Interface variants of a minibinder against DinB

The target is the bacterial damage-inducible protein DinB.

Target sequence: MSDEESFMLDQFIETWQINNRINLYLLEAIAPEALGGVSASGGRSVALQFAHLHNVRLMWVETAAPELLVPKIPTKTKADKEALTKALLHDALVQSGESIEHLLRQGFKSGRIKGFKPHPAAFLGYLLSHEGYHRGEIGIILTQAGTPLDDKISYGLWEWGVR

Starting sequence of the 93-residue minibinder: GKKLSKKKKAKAQALIAQLQKDFKDSPSLMAQIAALKKVVDAAEETESENDDDEETMDFIDELAQMIMAIYMDSEDDENPAAASLIRALAFGN

In silico complex, binder last:
Amino acid sequence: MSDEESFMLDQFIETWQINNRINLYLLEAIAPEALGGVSASGGRSVALQFAHLHNVRLMWVETAAPELLVPKIPTKTKADKEALTKALLHDALVQSGESIEHLLRQGFKSGRIKGFKPHPAAFLGYLLSHEGYHRGEIGIILTQAGTPLDDKISYGLWEWGVR
Amino acid sequence: GKKLSKKKKAKAQALIAQLQKDFKDSPSLMAQIAALKKVVDAAEETESENDDDEETMDFIDELAQMIMAIYMDSEDDENPAAASLIRALAFGN
């Protein structure tokens, strides 16, 4: 890998790392009591949104590089949903974030993410778009539940040079 | 057109049948599964069990991505059996 390719790879990997730190920053700002909130239309609670990020990352990891797999979060039963604490979600996002980082490094070297078209840079963009979508849903749920993000936190989600 | 080995086509068709069973009560997911089924059923079967050529690998990636989109739209994002079937299709195991 040339020096220029290595420099670009480092920036792509840092982009993923920043995205994951933004998720952790958001999670930290949410009071434990707000984790159970759902939108007016129903669907995933705030806690289940974070679990979904982790589990989807791992569906890609299992498809493309199963040696990087870490445990998925169970989400189906009432007991599963009640077990979703900030600490559990935080540690899961750290672990799956690292798995995706390694998958991206492998993909940029090989030129392919198995099971994904067209290429690893698009895969990075796909994951960023997916997780940004769910951050947006979380913000809507919190607002509807009367526990909106503080303005400092809301602006902080965009401070990619700081997180 | 698009080509698959007999083994991979059978695996994809088995996966589609499982998706239909799991998501039969969701018209939106059933529509996505029908689109996937149409693409898989139209694929030409080859006598070779080697799917390593670039065009076939690209098609397999397309199928895996369609399957992944279905699971991402569902509440079943933890299903290890579905992920195993996607992996078998993508890796050719």
């Amino acid at each position: 890998m040339s020096d220029e390719e290595s420099f670009m790879l480092d920036q792509f990997i840092e982009t993923w790392q920043i995205n994951n730190r933004i998720n952790l920053y958001l999670l930290e700002a949410i009071a434990p009591e707000a984790l159970g909130g759902v939108s007016a239309s129903g669907g995933r609670s705030v806690a289940l949104q974070f679990a979904h990020l982790h589990n989807v990352r791992l569906m890609w990891v299992e498809t493309a590089a199963p040696e990087l797999l870490v445990p998925k979060i169970p989400t189906k039963t009432k007991a599963d949903k009640e077990a979703l604490t900030k600490a559990l979600l935080h540690d899961a996002l750290v672990q799956s974030g690292e798995s995706i980082e390694h998958l991206l490094r492998q993909g940029f070297k090989s030129g392919r993410i198995k099971g994904f078209k067209p290429h690893p840079a698009a895969f990075l963009g796909y994951l960023l778009s997916h997780e940004g979508y769910h951050r947006g849903e979380i913000g809507i749920i919190l607002t509807q539940a009367g526990t909106p993000l503080d303005d400092k936190i809301s602006y902080g989600l965009w401070e990619w040079g700081v997180r | 057109g698009k080509k698959l080995s007999k083994k991979k086509k059978a695996k994809a068709q088995a996966l589609i049948a499982q998706l239909q069973k799991d998501f039969k009560d969701s018209p939106s997911l059933m529509a996505q599964i029908a689109a996937l089924k149409k693409v898989v059923d139209a694929a030409e079967e080859t006598e070779s069990e080697n799917d390593d050529d670039e065009e076939t690998m690209d098609f397999i990636d397309e199928l895996a991505q369609m399957i992944m989109a279905i699971y991402m739209d569902s509440e079943d994002d933890e299903n290890p059996a579905a992920a195993s079937l996607i992996r078998a299709l993508a890796f050719g195991n």

All structures and outcomes described here are computed, so the rankings reflect predicted interface quality and not measured affinity.

The first binder variant, M72R+S84N, ranks worse than the starting design, which remains the baseline. M72, on helix 3 of the binder, lies against target V56, Y126 and H130. Arginine keeps the contact with H130 and forms a hydrogen bond to Y126, but no longer packs against V56. Binder position 84, on helix 4, has no consistent contact with the target in either form. The likely cost is therefore a charged group replacing a nonpolar one at a partly hydrophobic site, although the two mutations are not tested separately.

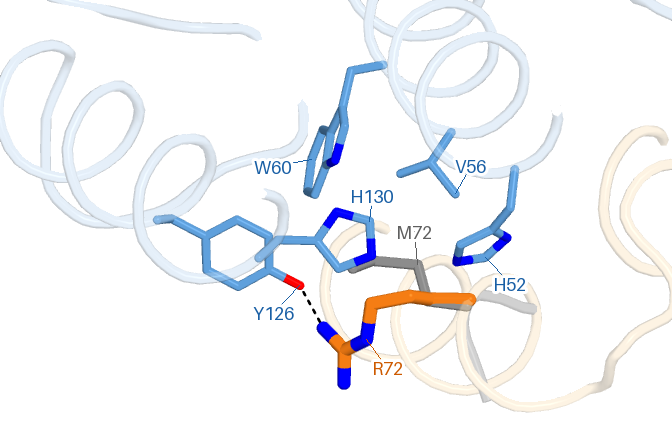
Binder mutation M72R, with the old side chain in gray, the new one in orange, and target residues including V56, Y126 and H130 in blue. Only one of the repeated predictions is pictured each time, with dashes for its possible hydrogen bonds; the description keeps to bonds found in a majority of the models.

D61E+M72V is predicted to destabilize the complex severely. In the baseline, binder D61 on helix 3 forms a salt bridge with target R112, hydrogen-bonds to the backbone of target G115, and rests against G115 and K117. The variant cannot be placed on the target with confidence, so its contacts are unknown. Glutamate may be too long to preserve this polar arrangement, and valine too short to replace methionine, but either or both could be responsible.

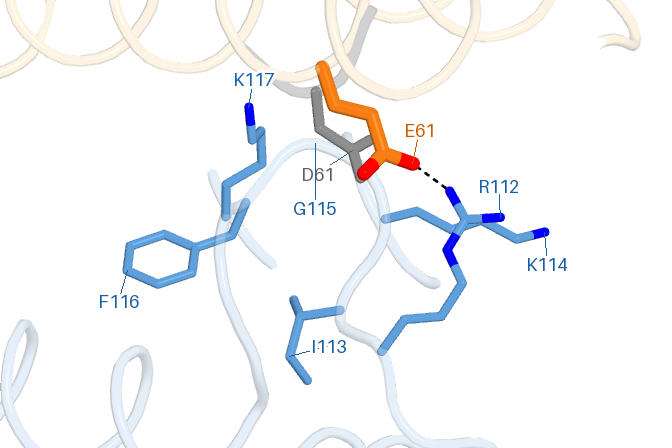
Binder mutation D61E beside the target loop from R112 to K117.

E78R+R87H also ranks far worse than the baseline. Binder E78, in the loop between helices 3 and 4, ordinarily contacts target P74 and K76, while binder R87 on helix 4 lies against target E62 and P66. Again there is no reliable model of the complex. Charge offers a plausible explanation, since one mutation introduces a positive side chain near a target lysine and the other largely removes a positive charge near a target glutamate.

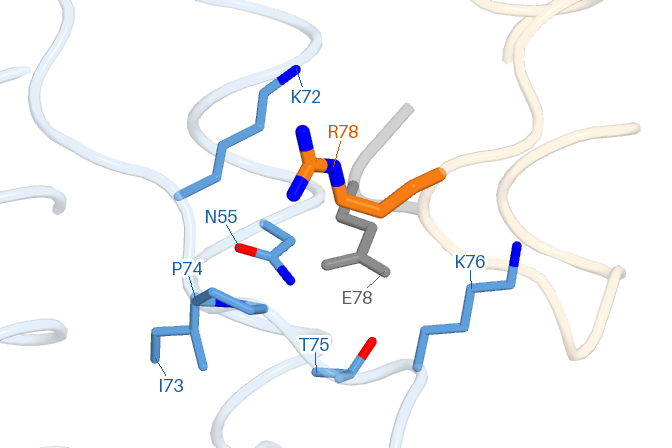
Binder mutation E78R with target N55 and the segment from K72 to K76.

D58E+E78D leaves the ranking essentially unchanged and is not retained. On binder helix 3, D58 forms a salt bridge with target K117, which the longer E58 only grazes. In the binder loop, D78 gives up the contact with target P74, keeps that with K76, and hydrogen-bonds to both the backbone and side chain of target T75. Binder D61 also gains a contact with target F116. These gains and losses may offset one another, or each may matter little.

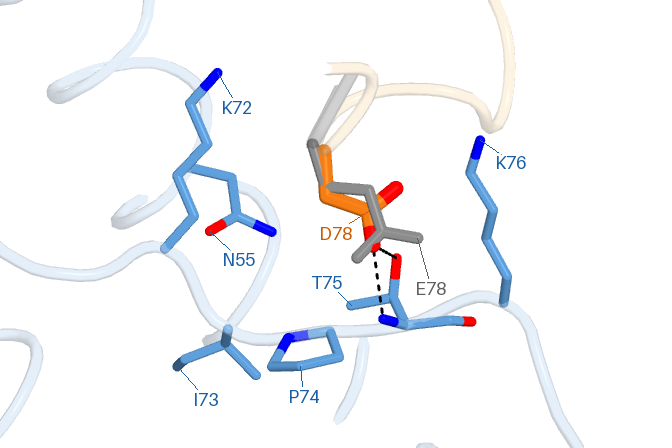
Binder mutation E78D near target P74, T75 and K76.

The single mutation M68W is predicted to impair binding. Binder M68, on helix 3, sits against target M59 and W60. Tryptophan keeps both partners and also reaches target V56, but binder Y71 loses its contact with M59, and the backbone of binder S74 loses its hydrogen bond to target R44. This suggests that the rigid indole ring fits only by disturbing nearby parts of the interface, whereas flexible methionine adapts to the available space.

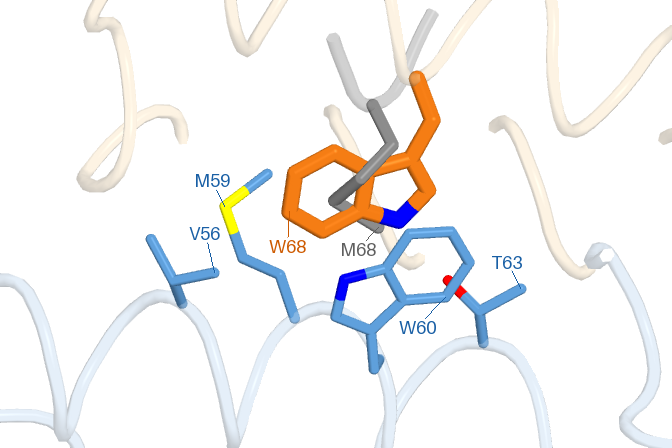
Binder mutation M68W against target V56, M59, W60 and T63.

M68Y+N79L is likewise inferior by the score. Binder Y68 preserves the packing against target M59 and W60, extends it to target T63, and adds hydrogen bonds to T63 and the M59 backbone. In the binder loop, N79 has a marginal contact with target K72 that leucine does not maintain. The contacts do not explain the decline, and N79L may contribute. Taken with M68W, however, the result is consistent with position 68 accommodating an aromatic ring less well than methionine.

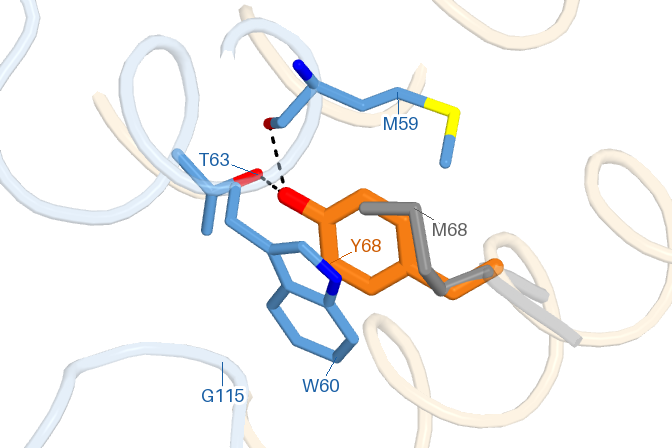
Binder mutation M68Y with target M59, W60, T63 and G115.

E75G+F91H ranks better and becomes the baseline. On binder helix 4, F91 lies against target T63, P66 and K114. Histidine retains the last two contacts and forms a hydrogen bond to the T63 backbone, so a smaller, polar ring may suit a site where target backbone is accessible. Binder loop position 75 only brushes target R44 before and after, while the neighboring binder S74 loses its backbone hydrogen bond to R44. Glycine could also help by giving the loop more freedom, and the gain cannot be assigned to either mutation alone.

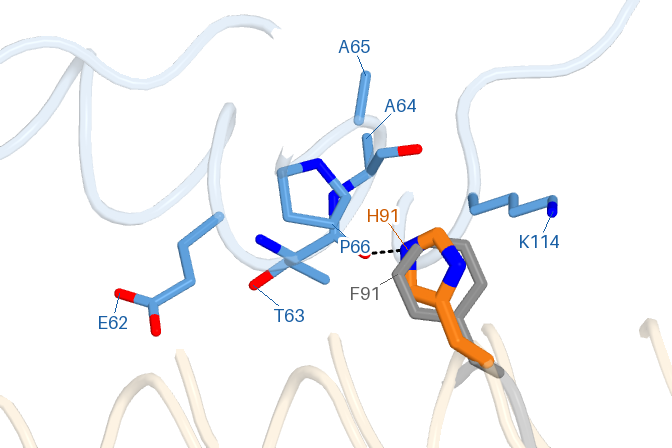
Binder mutation F91H near target K114 and the segment from E62 to P66.

Added to this baseline, A64V+A83I is predicted to stabilize the complex, and both mutations are carried forward. On binder helix 3, V64 contacts target G115 just as alanine does. On helix 4, the change from A83 to I83 shifts the contact from target E62 to target M59, which binder M68 also touches. Binder E78 gains a hydrogen bond to the backbone of target K76. The larger aliphatic side chains probably bury more nonpolar surface, with isoleucine a natural partner for methionine, but their separate contributions are unresolved.

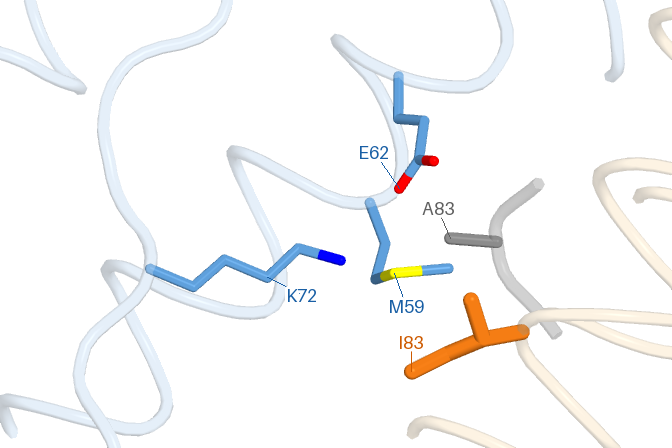
Binder mutation A83I with target M59, E62 and K72.

D61Q+I86T ranks far worse than the updated baseline and yields no dependable binding geometry. Glutamine lacks the negative charge with which binder D61 pairs with target R112. Threonine places a smaller, more polar side chain on helix 4 where binder I86 rests against target T63. Either loss could matter, although this is another large decline in a variant that replaces D61.

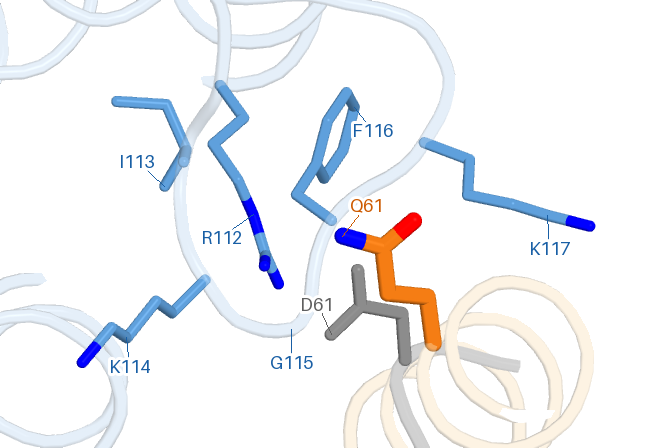
Binder mutation D61Q alongside target R112, G115, F116 and K117.

A large impairment of binding is predicted for M72V+N79D. Where binder M72 packs against target V56, Y126 and H130, valine makes only glancing contact with them. Binder D79 gains no more than a marginal contact with target K72. Helix 4 is affected too: binder I83 moves from target M59 to target E62, and the hydrogen bonds from the binder A90 backbone to target K114 and from binder H91 to the target E62 backbone are lost. Both variants containing M72V fall sharply, which suggests that this site needs the reach of methionine as well as its nonpolar character.

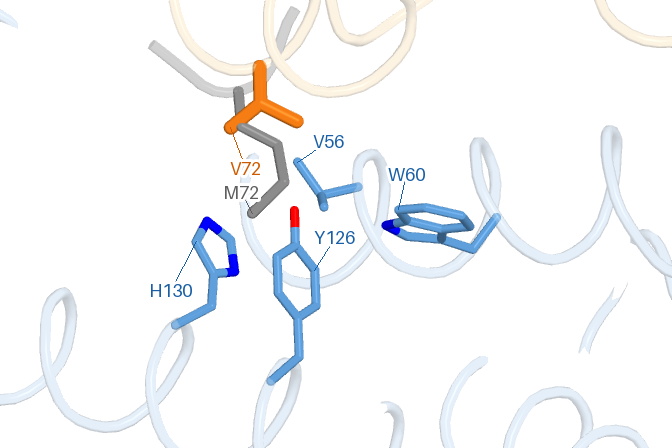
Binder mutation M72V facing target V56, W60, Y126 and H130.

E62Y+P80L ranks level with the baseline and is not adopted. Binder E62 on helix 3 and binder P80 on helix 4 only skim target K117 and K76, respectively, and neither replacement makes a persistent contact. Elsewhere, binder D77 gains a hydrogen bond to target N55 and binder I86 reaches target M59, while binder E78 loses a hydrogen bond to target T75. Larger hydrophobic side chains seem to offer little at these peripheral positions.

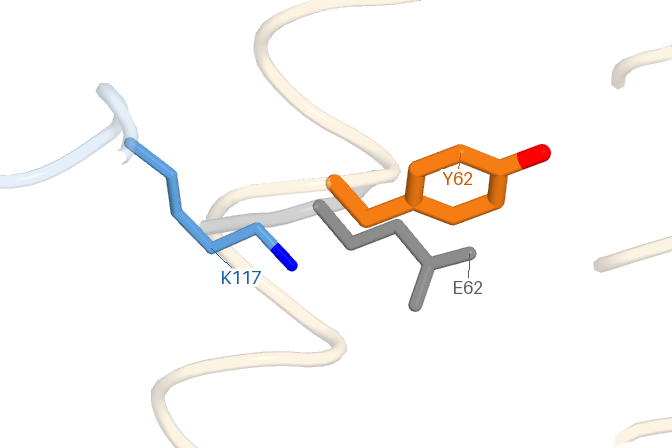
Binder mutation E62Y with target K117.

I67A is superior by the score and joins the baseline. Binder position 67, on helix 3, has no sustained contact with the target as either isoleucine or alanine, so the effect appears indirect. Binder D77 gains a hydrogen bond to target N55, and binder I86 shifts from target T63 to M59. Less favorably, binder H91 loses its contact with target P66, and binder R87 approaches the like charge of target K72. The smaller side chain may let the binder helices settle differently. The new contacts are not a sufficient explanation, because the same N55 and M59 contacts appear in E62Y+P80L without benefit.

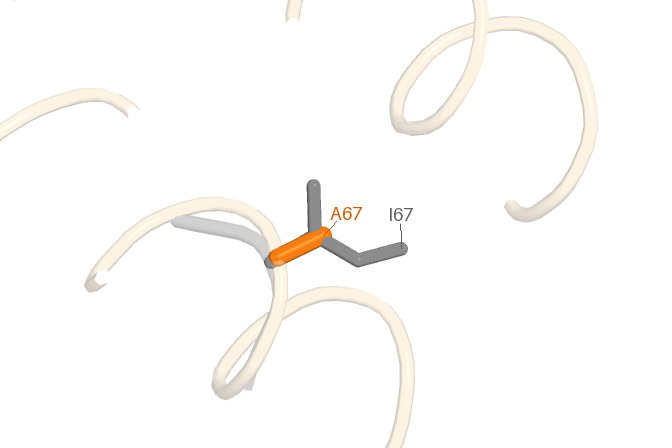
Binder mutation I67A, with no target residue close enough to be drawn.

D61T+M72L is predicted to destabilize the complex markedly. Binder T61 lies against target G115, F116 and K117, but makes neither the salt bridge to target R112 nor the hydrogen bond to G115. Binder L72 keeps target V56 and loses Y126 and H130. Neighboring interactions also disappear: the salt bridge from binder D58 to K117, the backbone hydrogen bond from binder Q65 to G115, and the contact of binder Y71 with V56. Helix 3 thus seems to loosen at both mutated sites, although the share of each in the decline is unknown.

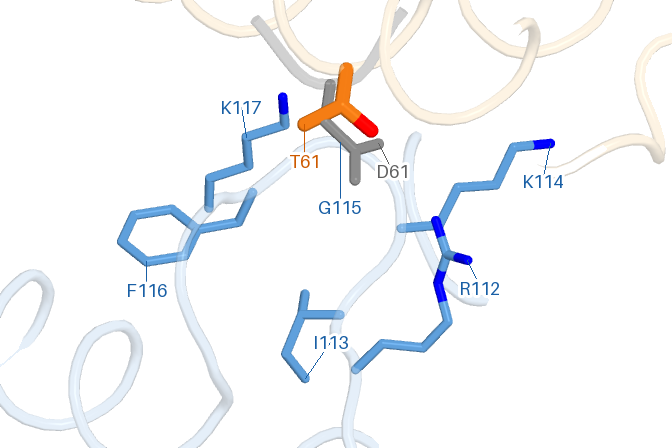
Binder mutation D61T next to the target loop spanning R112 to K117.

V64N produces no appreciable change in rank, and the baseline keeps valine. Binder N64 remains against target G115 and adds a hydrogen bond to its backbone. That bond may only repay the cost of removing water from the amide. Position 64 evidently tolerates a modestly sized side chain of either polar or nonpolar character.

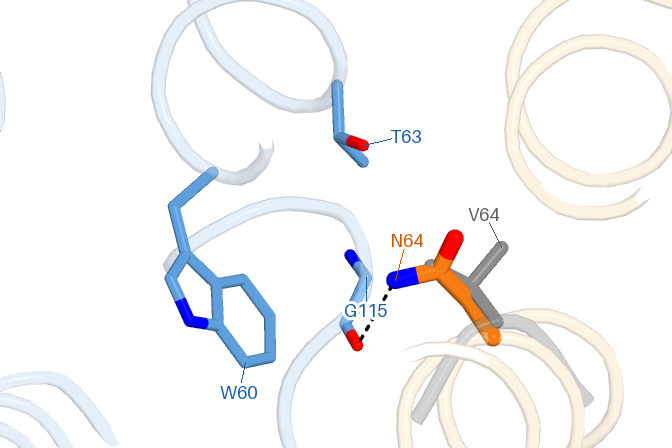
Binder mutation V64N with target W60, T63 and G115.

D58E+E62R ranks about the same as the baseline and is set aside. As before, glutamate at binder position 58 forfeits the salt bridge with target K117. Binder position 62 remains at the fringe of that lysine despite the reversal of its charge. Pairing charges with the K117 side chain therefore appears to contribute little, perhaps because the site is exposed to solvent.

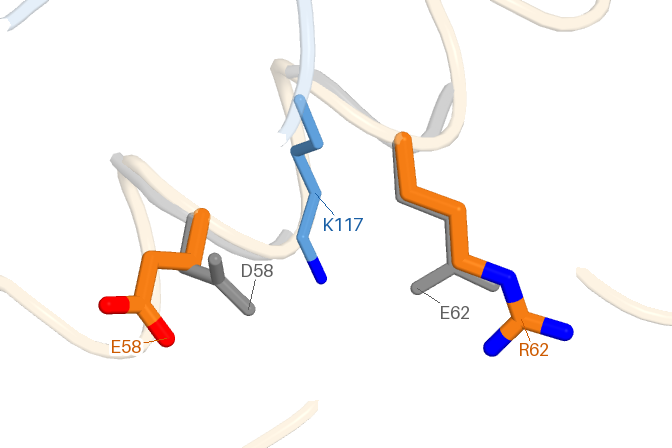
Binder mutations D58E+E62R near target K117.

M57E+D58A is predicted neither to improve nor to impair binding, so the baseline stands. On binder helix 3, E57 keeps the contact that methionine makes with target R112 and adds a salt bridge to it, while A58 loses the salt bridge with target K117. One ion pair may compensate for the other, but the neutral results with D58E make it equally plausible that neither is important.

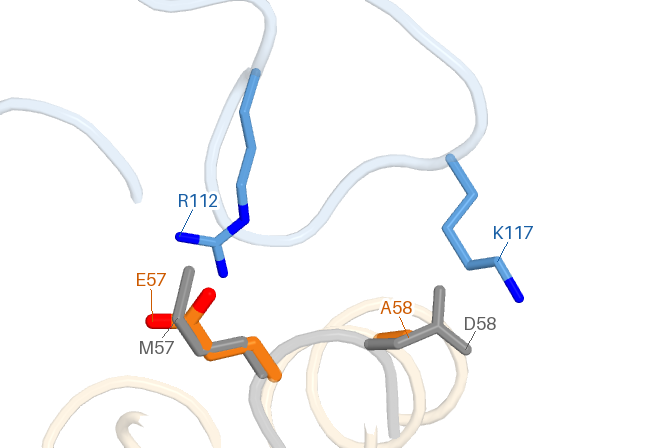
Binder mutations M57E+D58A with target R112 and K117.

The best design overall carries A64V+I67A+E75G+A83I+F91H. It ranks far better than the starting design, and its interface is predicted with confidence.

Final sequence: GKKLSKKKKAKAQALIAQLQKDFKDSPSLMAQIAALKKVVDAAEETESENDDDEETMDFIDELVQMAMAIYMDSGDDENPAAISLIRALAHGN

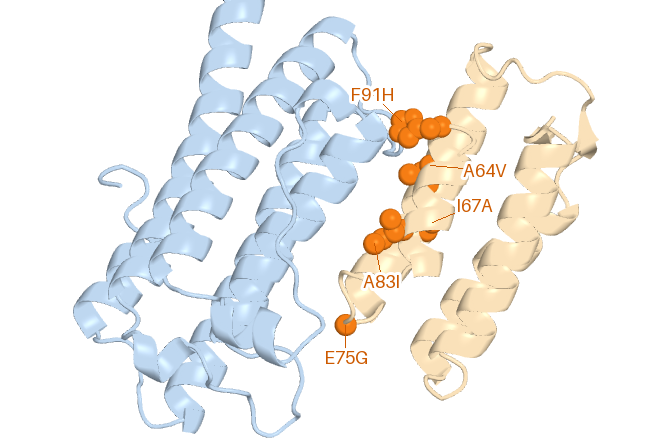
The whole final complex, with the target in pale blue, the binder in pale orange, and side chains that differ from the start as orange spheres.

The predictions favor a binder whose helix 3 combines precise polar contacts with flexible hydrophobic packing. Binder D61 pairs with target R112 and, together with binder Q65, hydrogen-bonds to the target backbone around G115. Binder M68, Y71 and M72 cover the target surface formed by V56, M59, W60, Y126 and H130. Aspartate at 61 and methionine at 68 and 72 are the preferred side chains, since every variant that replaces one ranks worse, although only M68W is tested alone. In the acidic binder loop, D76 and E78 engage target K76, and D77 engages target R44, H52 and N55. The roles of binder Q65, Y71, D76 and D77 rest on modelled contacts only.

On helix 4, the favored design has aliphatic I83 and I86 against target M59, a positive R87 paired with target E62, and a polar H91 bonded to the target backbone at E62 and T63. These accompany small residues at binder positions 67 and 75, and valine or asparagine at 64. Binder positions 57, 58, 62 and 80 accept the substitutions tried without gain. The predictions argue against replacing D61, placing aromatic rings at 68, or using shorter or charged side chains at 72. More tentatively, they disfavor a positive charge at 78, a small polar residue at 86, and loss of the charge at 87.